# Fitting a helical minibinder to a charged dehydrogenase surface

A surface that mixes charged and oily side chains poses a chemical problem: a binder must cover the nonpolar patches without stranding polar groups away from water. The target here, a dehydrogenase from Oceanospirillaceae, offered such a site, mostly helical and rich in acidic residues. The binder was a 92-residue minibinder.

Target sequence: MTDFYTYHLNLMKLAYNNLIKQPPFNDPAISADDAEFLEQFEALTKGFEKNETWAYEEGQLILSRLVRAYPHLVHLVARDLFWLFGGDCLHHMADEELERFAELDEARAEAERKGEPFDYLSERTRRFN

Starting binder sequence: NSLIEMAEELLEKIEEEGLDGEEIEELKELVKEKIEELKEILEEGNLTKEQKREYRFIKNEFINAFWRLLRLVEEQLEKEEREEEREEREER

Here is the predicted structure of the unmutated complex.
């Protein structure tokens, strides 16, 4: 059983761990700008873990910066995070992705309304084949 | 739609409990706005590909606003419940 919160937190941690292994982030002489991006990404994970409101707006900015400044690394960040943060991030998503994530969120809401547990990982996996 | 129904119930609860606050008022108005936008698009019947995409964007914003509002309401109700319990103990 993996709930919505834990699922997305794990994806953020995975993305960070993968990013730090790639150029330019793995360079001992990392630039101030690149170091700032990593710092922001780590802070985002902590803010989301504490359920802080600012994390959603900051996530939009960080992912937009990823796409513009580090396009070769975008594939290391799960699409789920683009949907989670929303806003301009959604412009990078295909119609089919948007539909499936919206359907997944509706299923989650229906389960919550009924007081039923929702295994987010299992439902997400089933719907995305 | 379960999300719209849940949101409408939450809006009623806010009024019934007399909950207020700057962030609650902002999210309440945003949720109302997005519900209206979603309903308006759904009334058109035959949506173009671009309209379906717009619907999903609006829905994403609605979902985020709804869950944020729900959390604030729950936190405020929990705070009020603890204050009531403290006051009862002090009156003894």
């Amino acid at each position: 059983m993996t709930d919505f919160y834990t699922y997305h937190l794990n994806l953020m941690k995975l993305a960070y761990n993968n990013l730090i292994k790639q150029p330019p982030f793995n360079d001992p002489a990392i630039s101030a700008d690149d170091a700032e991006f990593l710092e922001q990404f780590e802070a985002l994970t902590k803010g989301f873990e504490k359920n802080e409101t600012w994390a959603y707006e900051e996530g939009q900015l960080i992912l937009s910066r990823l796409v513009r400044a580090y396009p070769h690394l975008v594939h290391l960040v799960a699409r789920d995070l683009f949907w989670l943060f929303g806003g301009d991030c959604l412009h990078h998503m295909a119609d089919e992705e948007l539909e499936r994530f919206a359907e997944l969120d509706e299923a989650r809401a229906e389960a919550e309304r009924k007081g039923e547990p929702f295994d987010y990982l299992s439902e997400r996996t089933r719907r995305f084949n | 739609n379960s999300l719209i129904e849940m949101a409408e119930e939450l809006l009623e609860k806010i009024e019934e409990e007399g909950l207020d606050g700057e962030e609650i008022e902002e999210l309440k108005e945003l949720v109302k706005e997005k519900i209206e936008e979603l309903k308006e698009i759904l009334e058109e019947g035959n949506l173009t590909k671009e309209q379906k995409r717009e619907y999903r964007f609006i829905k994403n914003e609605f979902i985020n606003a709804f869950w944020r509002l729900l959390r604030l309401v729950e936190e405020q109700l929990e705070k009020e419940e603890r204050e009531e319990e403290r006051e009862e103990r002090e009156e003894r």

All structures and outcomes came from computational prediction, and none was confirmed by experiment. Each trial made substitutions in the baseline, the best design up to that point, and only a predicted improvement was carried forward.

## 1. F57H

Introduced into the binder, F57H compromised the predicted affinity. Phe57, on the binder's third helix, had rested against the target's Leu90, His91 and Leu98, whereas histidine reached only Leu90. The more polar imidazole ring was probably a poorer partner for this leucine-lined patch.

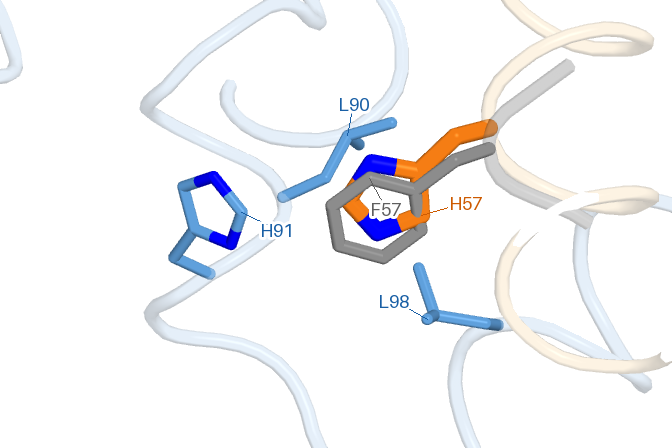
F57H beside target Leu90, His91 and Leu98, with the old side chain in gray, the new one in orange and target residues in blue. Only one of the repeated predictions is pictured each time, with dashes for its possible hydrogen bonds; the description keeps to bonds found in a majority of the models.

## 2. N1Q

With N1Q in the binder, predicted binding stayed put. Asn1, in the loop at the binder's N-terminus, only grazed the target's Glu106, and glutamine did the same. Lengthening the amide side chain created no new interaction.

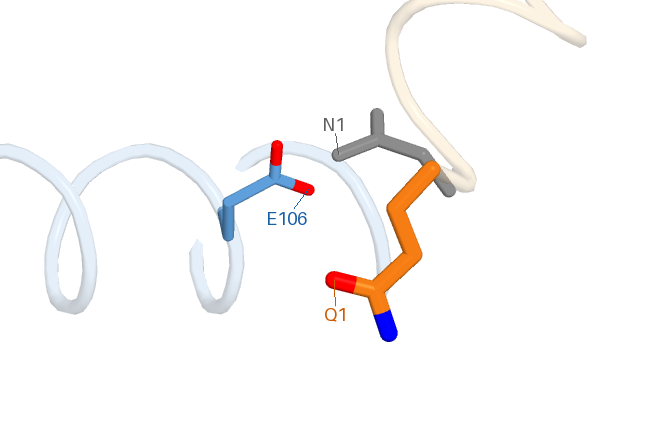
N1Q near target Glu106.

## 3. E23R

The predicted affinity for E23R was essentially unaltered. Glu23, on the binder's second helix, had brushed the target's Thr53, and arginine found no lasting partner. Even a charge reversal seemed to matter little at this edge of the interface.

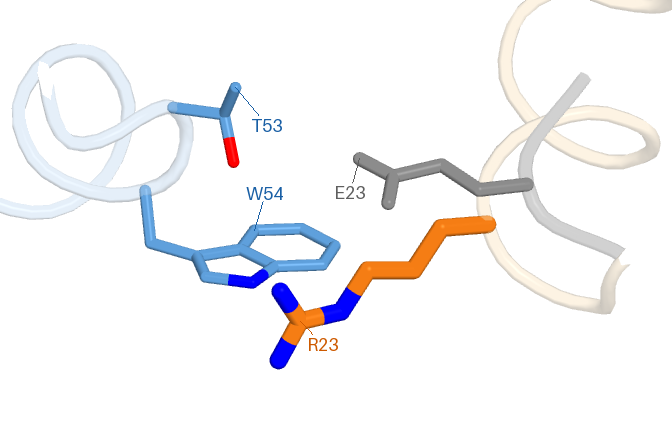
E23R near target Thr53 and Trp54.

## 4. F57A+N60R

Introduced together, F57A+N60R severely compromised the predicted affinity, and the binder adopted a different pose. Alanine lost Phe57's contacts with the target's leucine patch. The binder's Asn60, a turn further along the third helix, had hydrogen-bonded to the backbone of target Trp83 and nestled against Trp83 and Leu90; arginine lay against Gly87 instead. Losing both nonpolar cover and a hydrogen bond plausibly dislodged the helix, though the effects could not be separated.

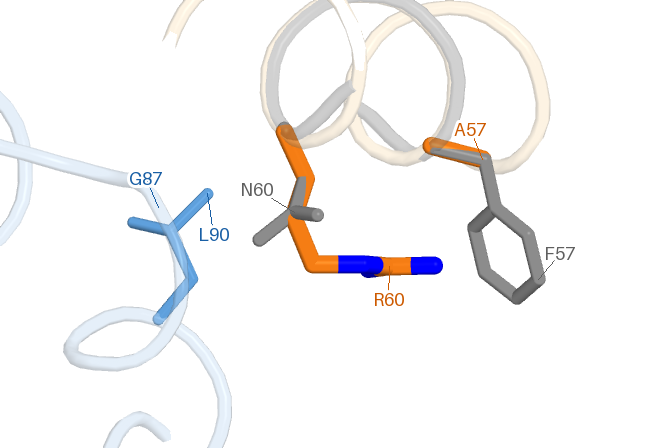
F57A+N60R near target Gly87 and Leu90, with the old binder superimposed on the new pose.

## 5. R71I

When R71I was made, predicted binding went up. Arg71, further along the binder's third helix, had leaned on the target's Asn51 without forming a salt bridge. Isoleucine kept that contact and added Thr53. A compact, branched hydrocarbon may have suited these uncharged residues better than a flexible cation did. This design became the baseline.

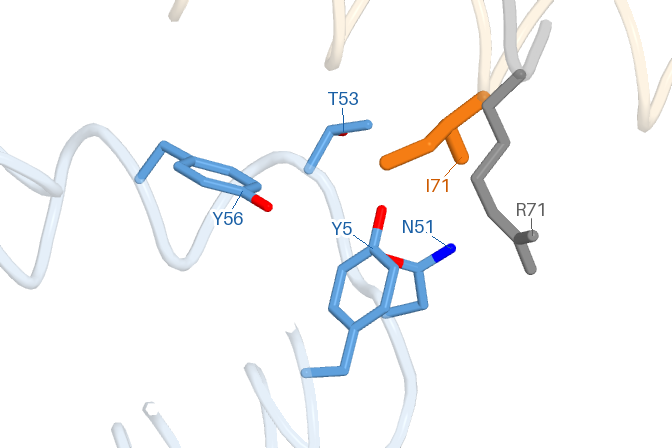
R71I with target Tyr5, Asn51, Thr53 and Tyr56.

## 6. N1S

For N1S, the predicted affinity was improved. Serine hydrogen-bonded to the target's Glu106, which asparagine had only skimmed, and the binder's Met6 gained contact with target Glu112. The short side chain apparently placed its hydroxyl where neither the asparagine nor the glutamine amide had bonded. N1S joined R71I in the baseline.

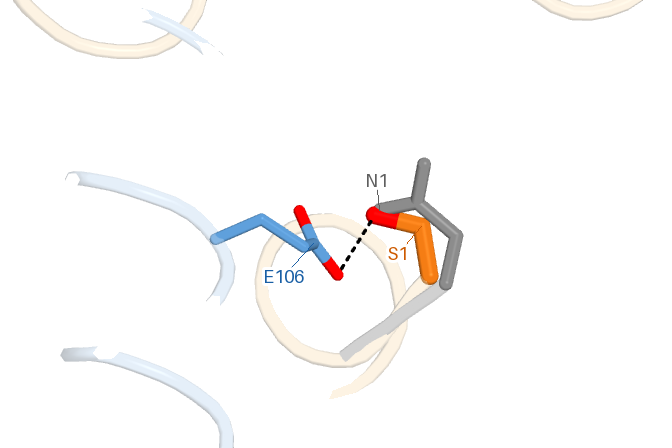
N1S beside target Glu106.

## 7. L70R+E85R

Introduced into the binder, L70R+E85R improved the predicted affinity. Neither Leu70 nor Glu85, both on the third helix, had held a persistent contact with the target. Arg70 formed a salt bridge with target Glu112, while Arg85 remained uninvolved, and the binder's Lys59 settled against target Glu106.

The new bridge was the most visible explanation, but both substitutions made the binder more positive toward an acidic surface, and neither was tried alone. Both entered the baseline.

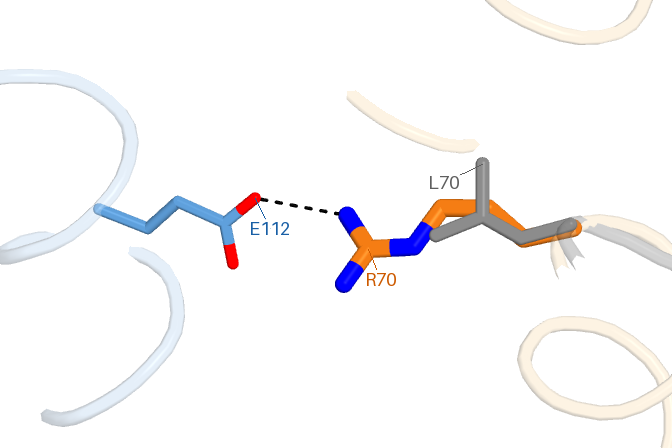
The L70R substitution of this pair, beside target Glu112.

## 8. M6L

After M6L, predicted binding held steady. On the binder's first helix, leucine covered the same target residues as methionine: Ala109, Glu112 and Arg113. The binder's Glu5 also moved against Arg113. Either hydrophobic side chain seemed able to cover the alanine and the carbon stems of its charged neighbors.

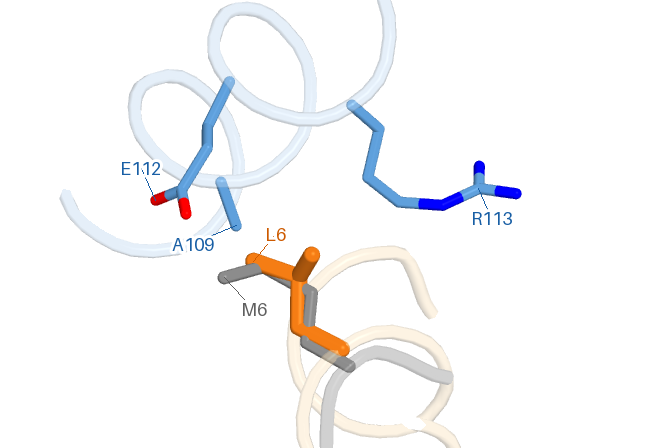
M6L against target Ala109, Glu112 and Arg113.

## 9. E23D

The modelled affinity for E23D was about the same. In this baseline, the binder's Glu23 hydrogen-bonded to target Thr53, and the shorter aspartate lost that contact. The bond was evidently worth little, perhaps because water could satisfy both partners equally well.

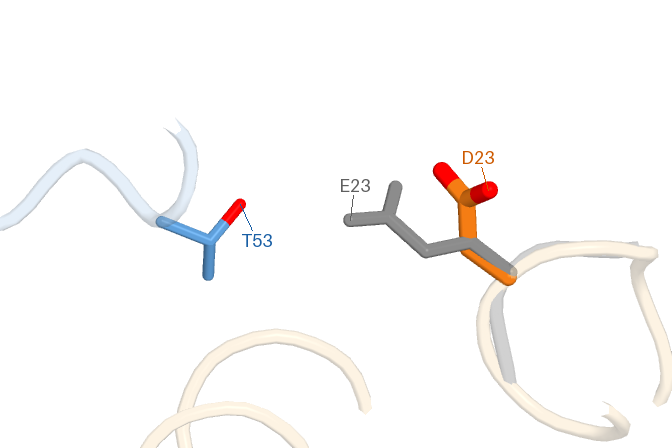
E23D near target Thr53.

## 10. R56Q

Introduced into the binder, R56Q left the predicted affinity conserved. Arg56, on the third helix, had lain across the target's Leu98 and Glu99 and formed a salt bridge with the latter. Glutamine retained only Leu98, and the binder's Lys59 eased away from target Glu106. An exposed ion pair can contribute little once the cost of shedding water is paid, which may have applied here.

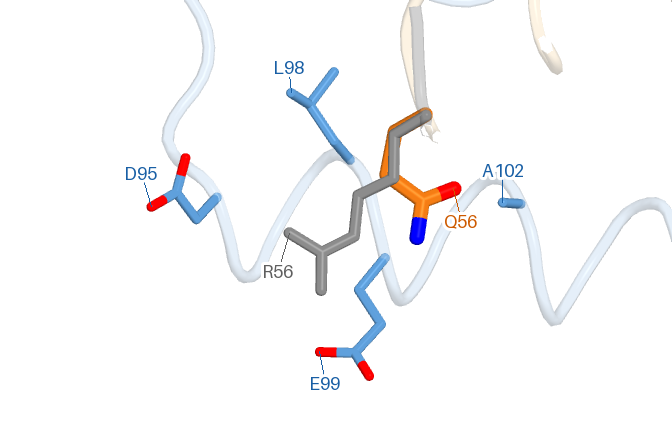
R56Q with target Asp95, Leu98, Glu99 and Ala102.

## 11. L3A+R68Q

With L3A+R68Q, predicted binding went down. Leu3, on the binder's first helix, had fitted against the target's Asp105, Glu106 and Ala109; alanine made only glancing contact with the last two. On the third helix, Gln68 gave up Arg68's salt bridge to target Glu57, kept Tyr56 and picked up Thr53.

The binder's Ile71 and Leu72 also lost contact with Thr53, amid other small shifts. This trial alone could not apportion the loss between the substitutions.

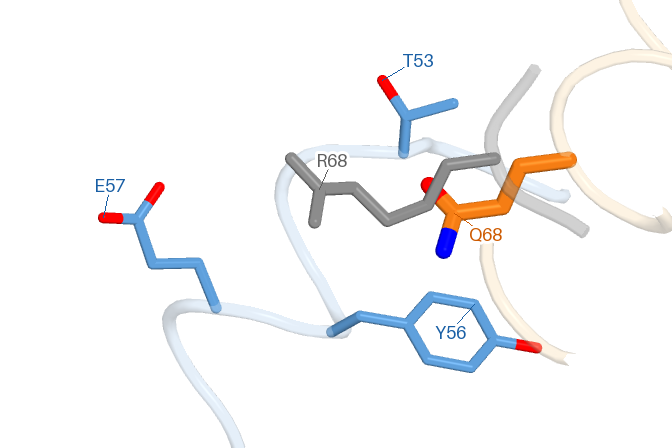
The R68Q substitution of this pair, with target Thr53, Tyr56 and Glu57.

## 12. S2A+F57I

For S2A+F57I, the predicted affinity was largely unaltered. The binder's residue 2 hydrogen-bonded to target Glu106 through its backbone, so alanine preserved that bond, along with contacts to Ala109 and Glu110, and added Arg113. Ile57 touched target Leu90 and Leu98 only lightly and lost His91.

Since histidine had fared worse at binder position 57, nonpolar character may have mattered more than a ring, although Ala2 could have offset a loss.

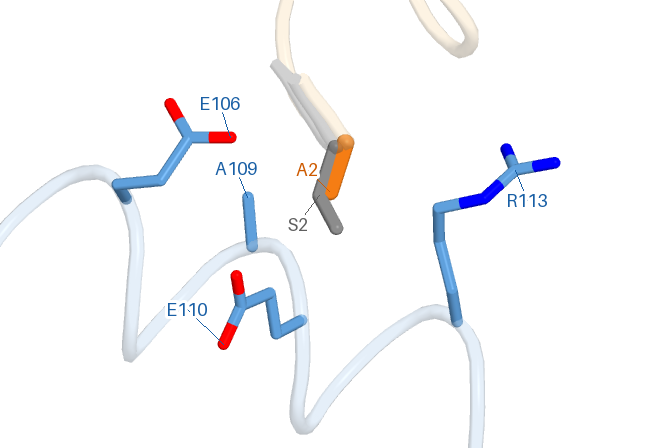
The S2A substitution of this pair, with target Glu106, Ala109, Glu110 and Arg113.

## 13. E5W

Introduced into the first helix, E5W conserved the predicted affinity. Tryptophan lay against the target's Arg113 in place of Glu5's salt bridge, and the binder's Glu9 lost its own bridge to that arginine. Indole rings associate well with arginine, so one kind of interaction may have compensated for the other.

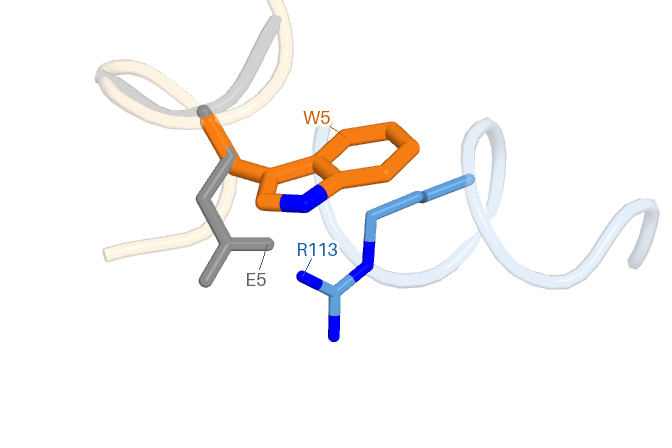
E5W beside target Arg113.

## 14. F57W

When F57W was made, predicted binding stayed level. Tryptophan kept the binder's contacts with target Leu90 and His91 but exchanged Leu98 for Gly87. The patch accommodated a larger, mostly nonpolar ring without rewarding it, consistent with a preference for hydrophobicity over any exact shape.

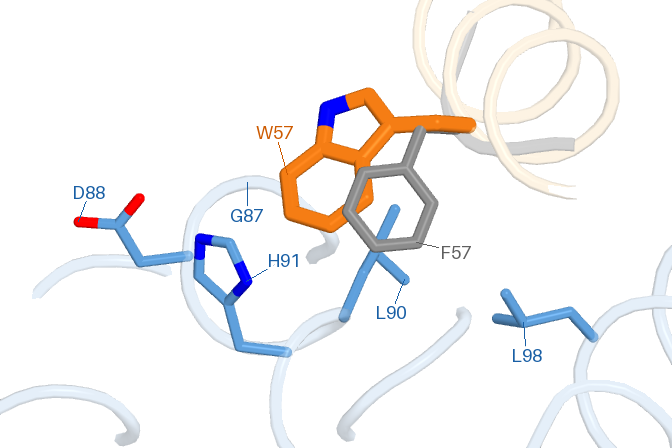
F57W with target Gly87, Asp88, Leu90, His91 and Leu98.

## 15. K49I+R56Q

The computed affinity for K49I+R56Q was essentially unaltered. Lys49, early in the binder's third helix, had formed a salt bridge with target Asp95, which isoleucine merely brushed. Gln56 again kept target Leu98 and lost Glu99. Both bridges appeared dispensable, perhaps because the binder's Arg53 still paired with Asp95 and bonded to the nearby target backbone.

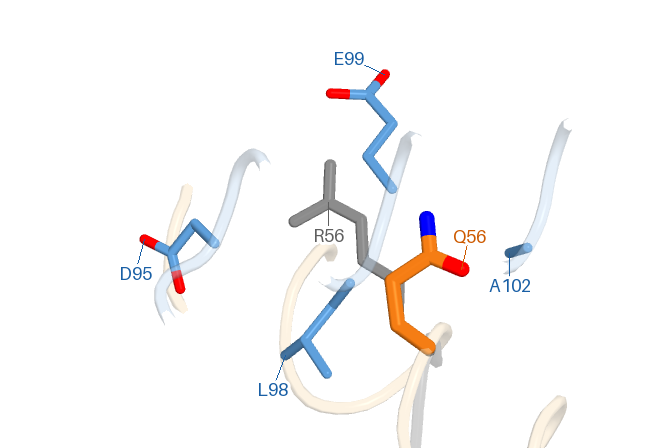
The R56Q substitution of this pair, with target Asp95, Leu98, Glu99 and Ala102.

## 16. N60F

Introduced into the binder, N60F compromised the predicted affinity. Phenylalanine spread over the target's Trp83, Leu84, Phe85, Gly86 and Leu90, but could not make Asn60's hydrogen bond to the Trp83 backbone. The binder's Lys49 also lost its bridge to target Asp95, and Lys59 loosened against Glu106. Broader contact probably failed to repay the cost of covering a backbone group without giving it a partner.

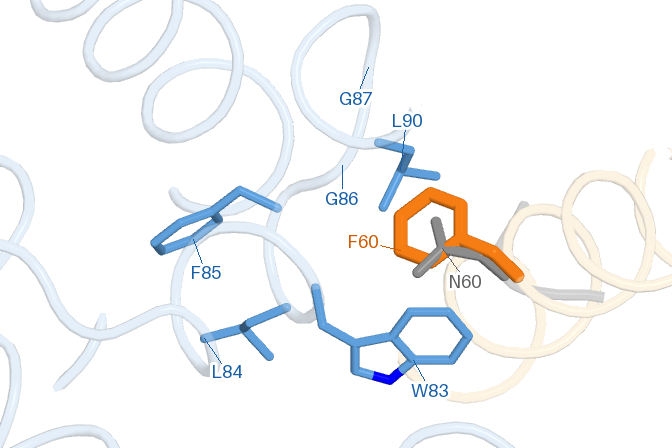
N60F with target Trp83, Leu84, Phe85, Gly86, Gly87 and Leu90.

## 17. R56N+N60L

With R56N+N60L, predicted binding went down sharply. The binder's Asn56 still touched target Leu98 and Glu99, but without a salt bridge. Leu60 kept the contacts with target Trp83 and Leu90, but without the backbone hydrogen bond. Elsewhere, the binder's Glu23 and Lys49 lost their polar links, while Arg53 gained a bond to the backbone of target His91.

Every variant lacking Asn60 had fared worse, which made that loss the leading suspect. Neither substitution was tried alone, however, and the contacts did not fully explain the size of the drop.

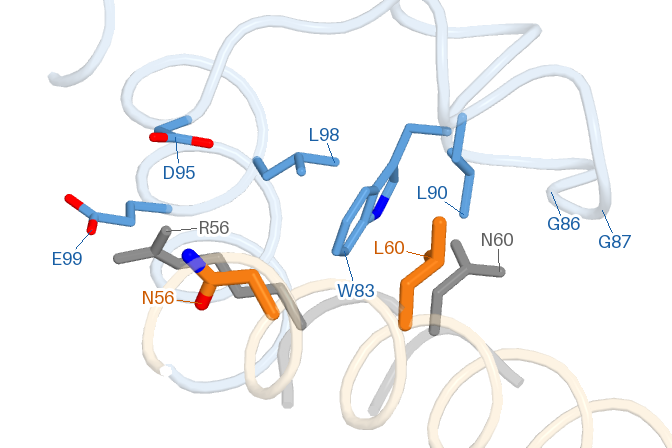
R56N+N60L with target Trp83, Gly86, Gly87, Leu90, Asp95, Leu98 and Glu99.

## 18. R68Q

For R68Q alone, the predicted affinity was about the same. The binder's Gln68 again traded the salt bridge to target Glu57 for contact with Thr53, while keeping Tyr56. Because this was tolerated, the decline in trial 11 most likely arose from L3A, either by itself or through the combination.

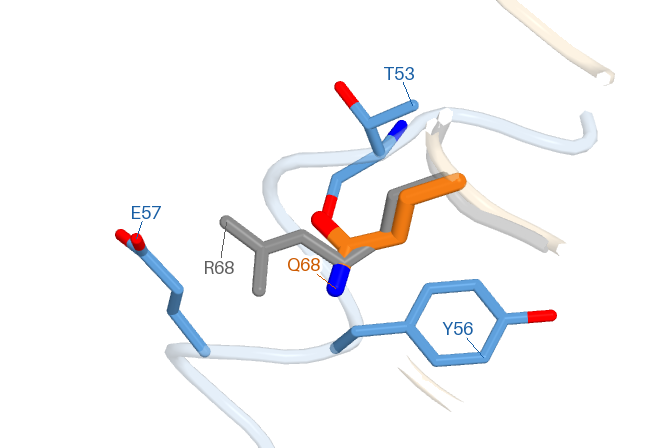
R68Q with target Thr53, Tyr56 and Glu57.

## What this target wants from a binder

The best design was the baseline from trial 7, carrying N1S+L70R+R71I+E85R. Its predicted binding was far better than that of the starting design, and its interface was modelled with confidence.

Final binder sequence: SSLIEMAEELLEKIEEEGLDGEEIEELKELVKEKIEELKEILEEGNLTKEQKREYRFIKNEFINAFWRLRILVEEQLEKEEREERREEREER

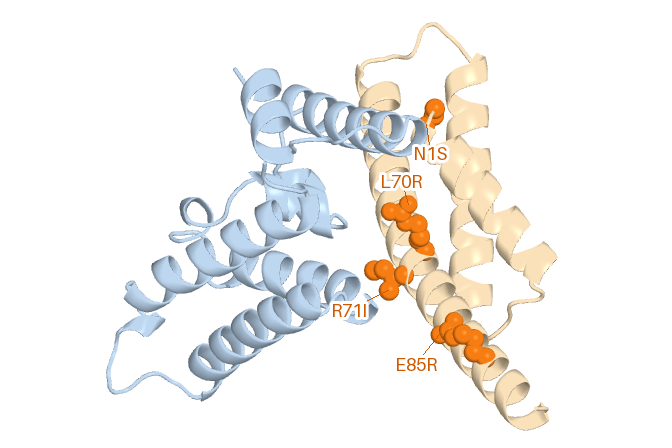
The final complex, with the target in pale blue, the binder in pale orange and side chains that differ from the start as orange spheres.

The predictions favored an interface carried by the binder's third helix and the start of its first. At the center, they favored Asn60, a small amide bonded to the backbone of target Trp83, beside a nonpolar residue 57 facing Leu90. Phenylalanine or tryptophan served at 57, as did isoleucine alongside S2A. The binder's Arg53 also bonded to the target backbone, but was never varied.

Toward the ends, the predictions favored a small hydroxyl at binder position 1 for target Glu106, substantial hydrophobic side chains at 3 and 6 over Ala109, and isoleucine at 71 against Asn51 and Thr53. Arg70, paired with target Glu112, was favored in company with Arg85. The salt bridges from binder positions 5, 49, 56 and 68 could be given up at little predicted cost, and position 23 was permissive.

The changes to avoid, by these predictions, were histidine at binder position 57, probably shrinking Leu3 and, above all, replacing Asn60 with a side chain that abandoned its backbone hydrogen bond.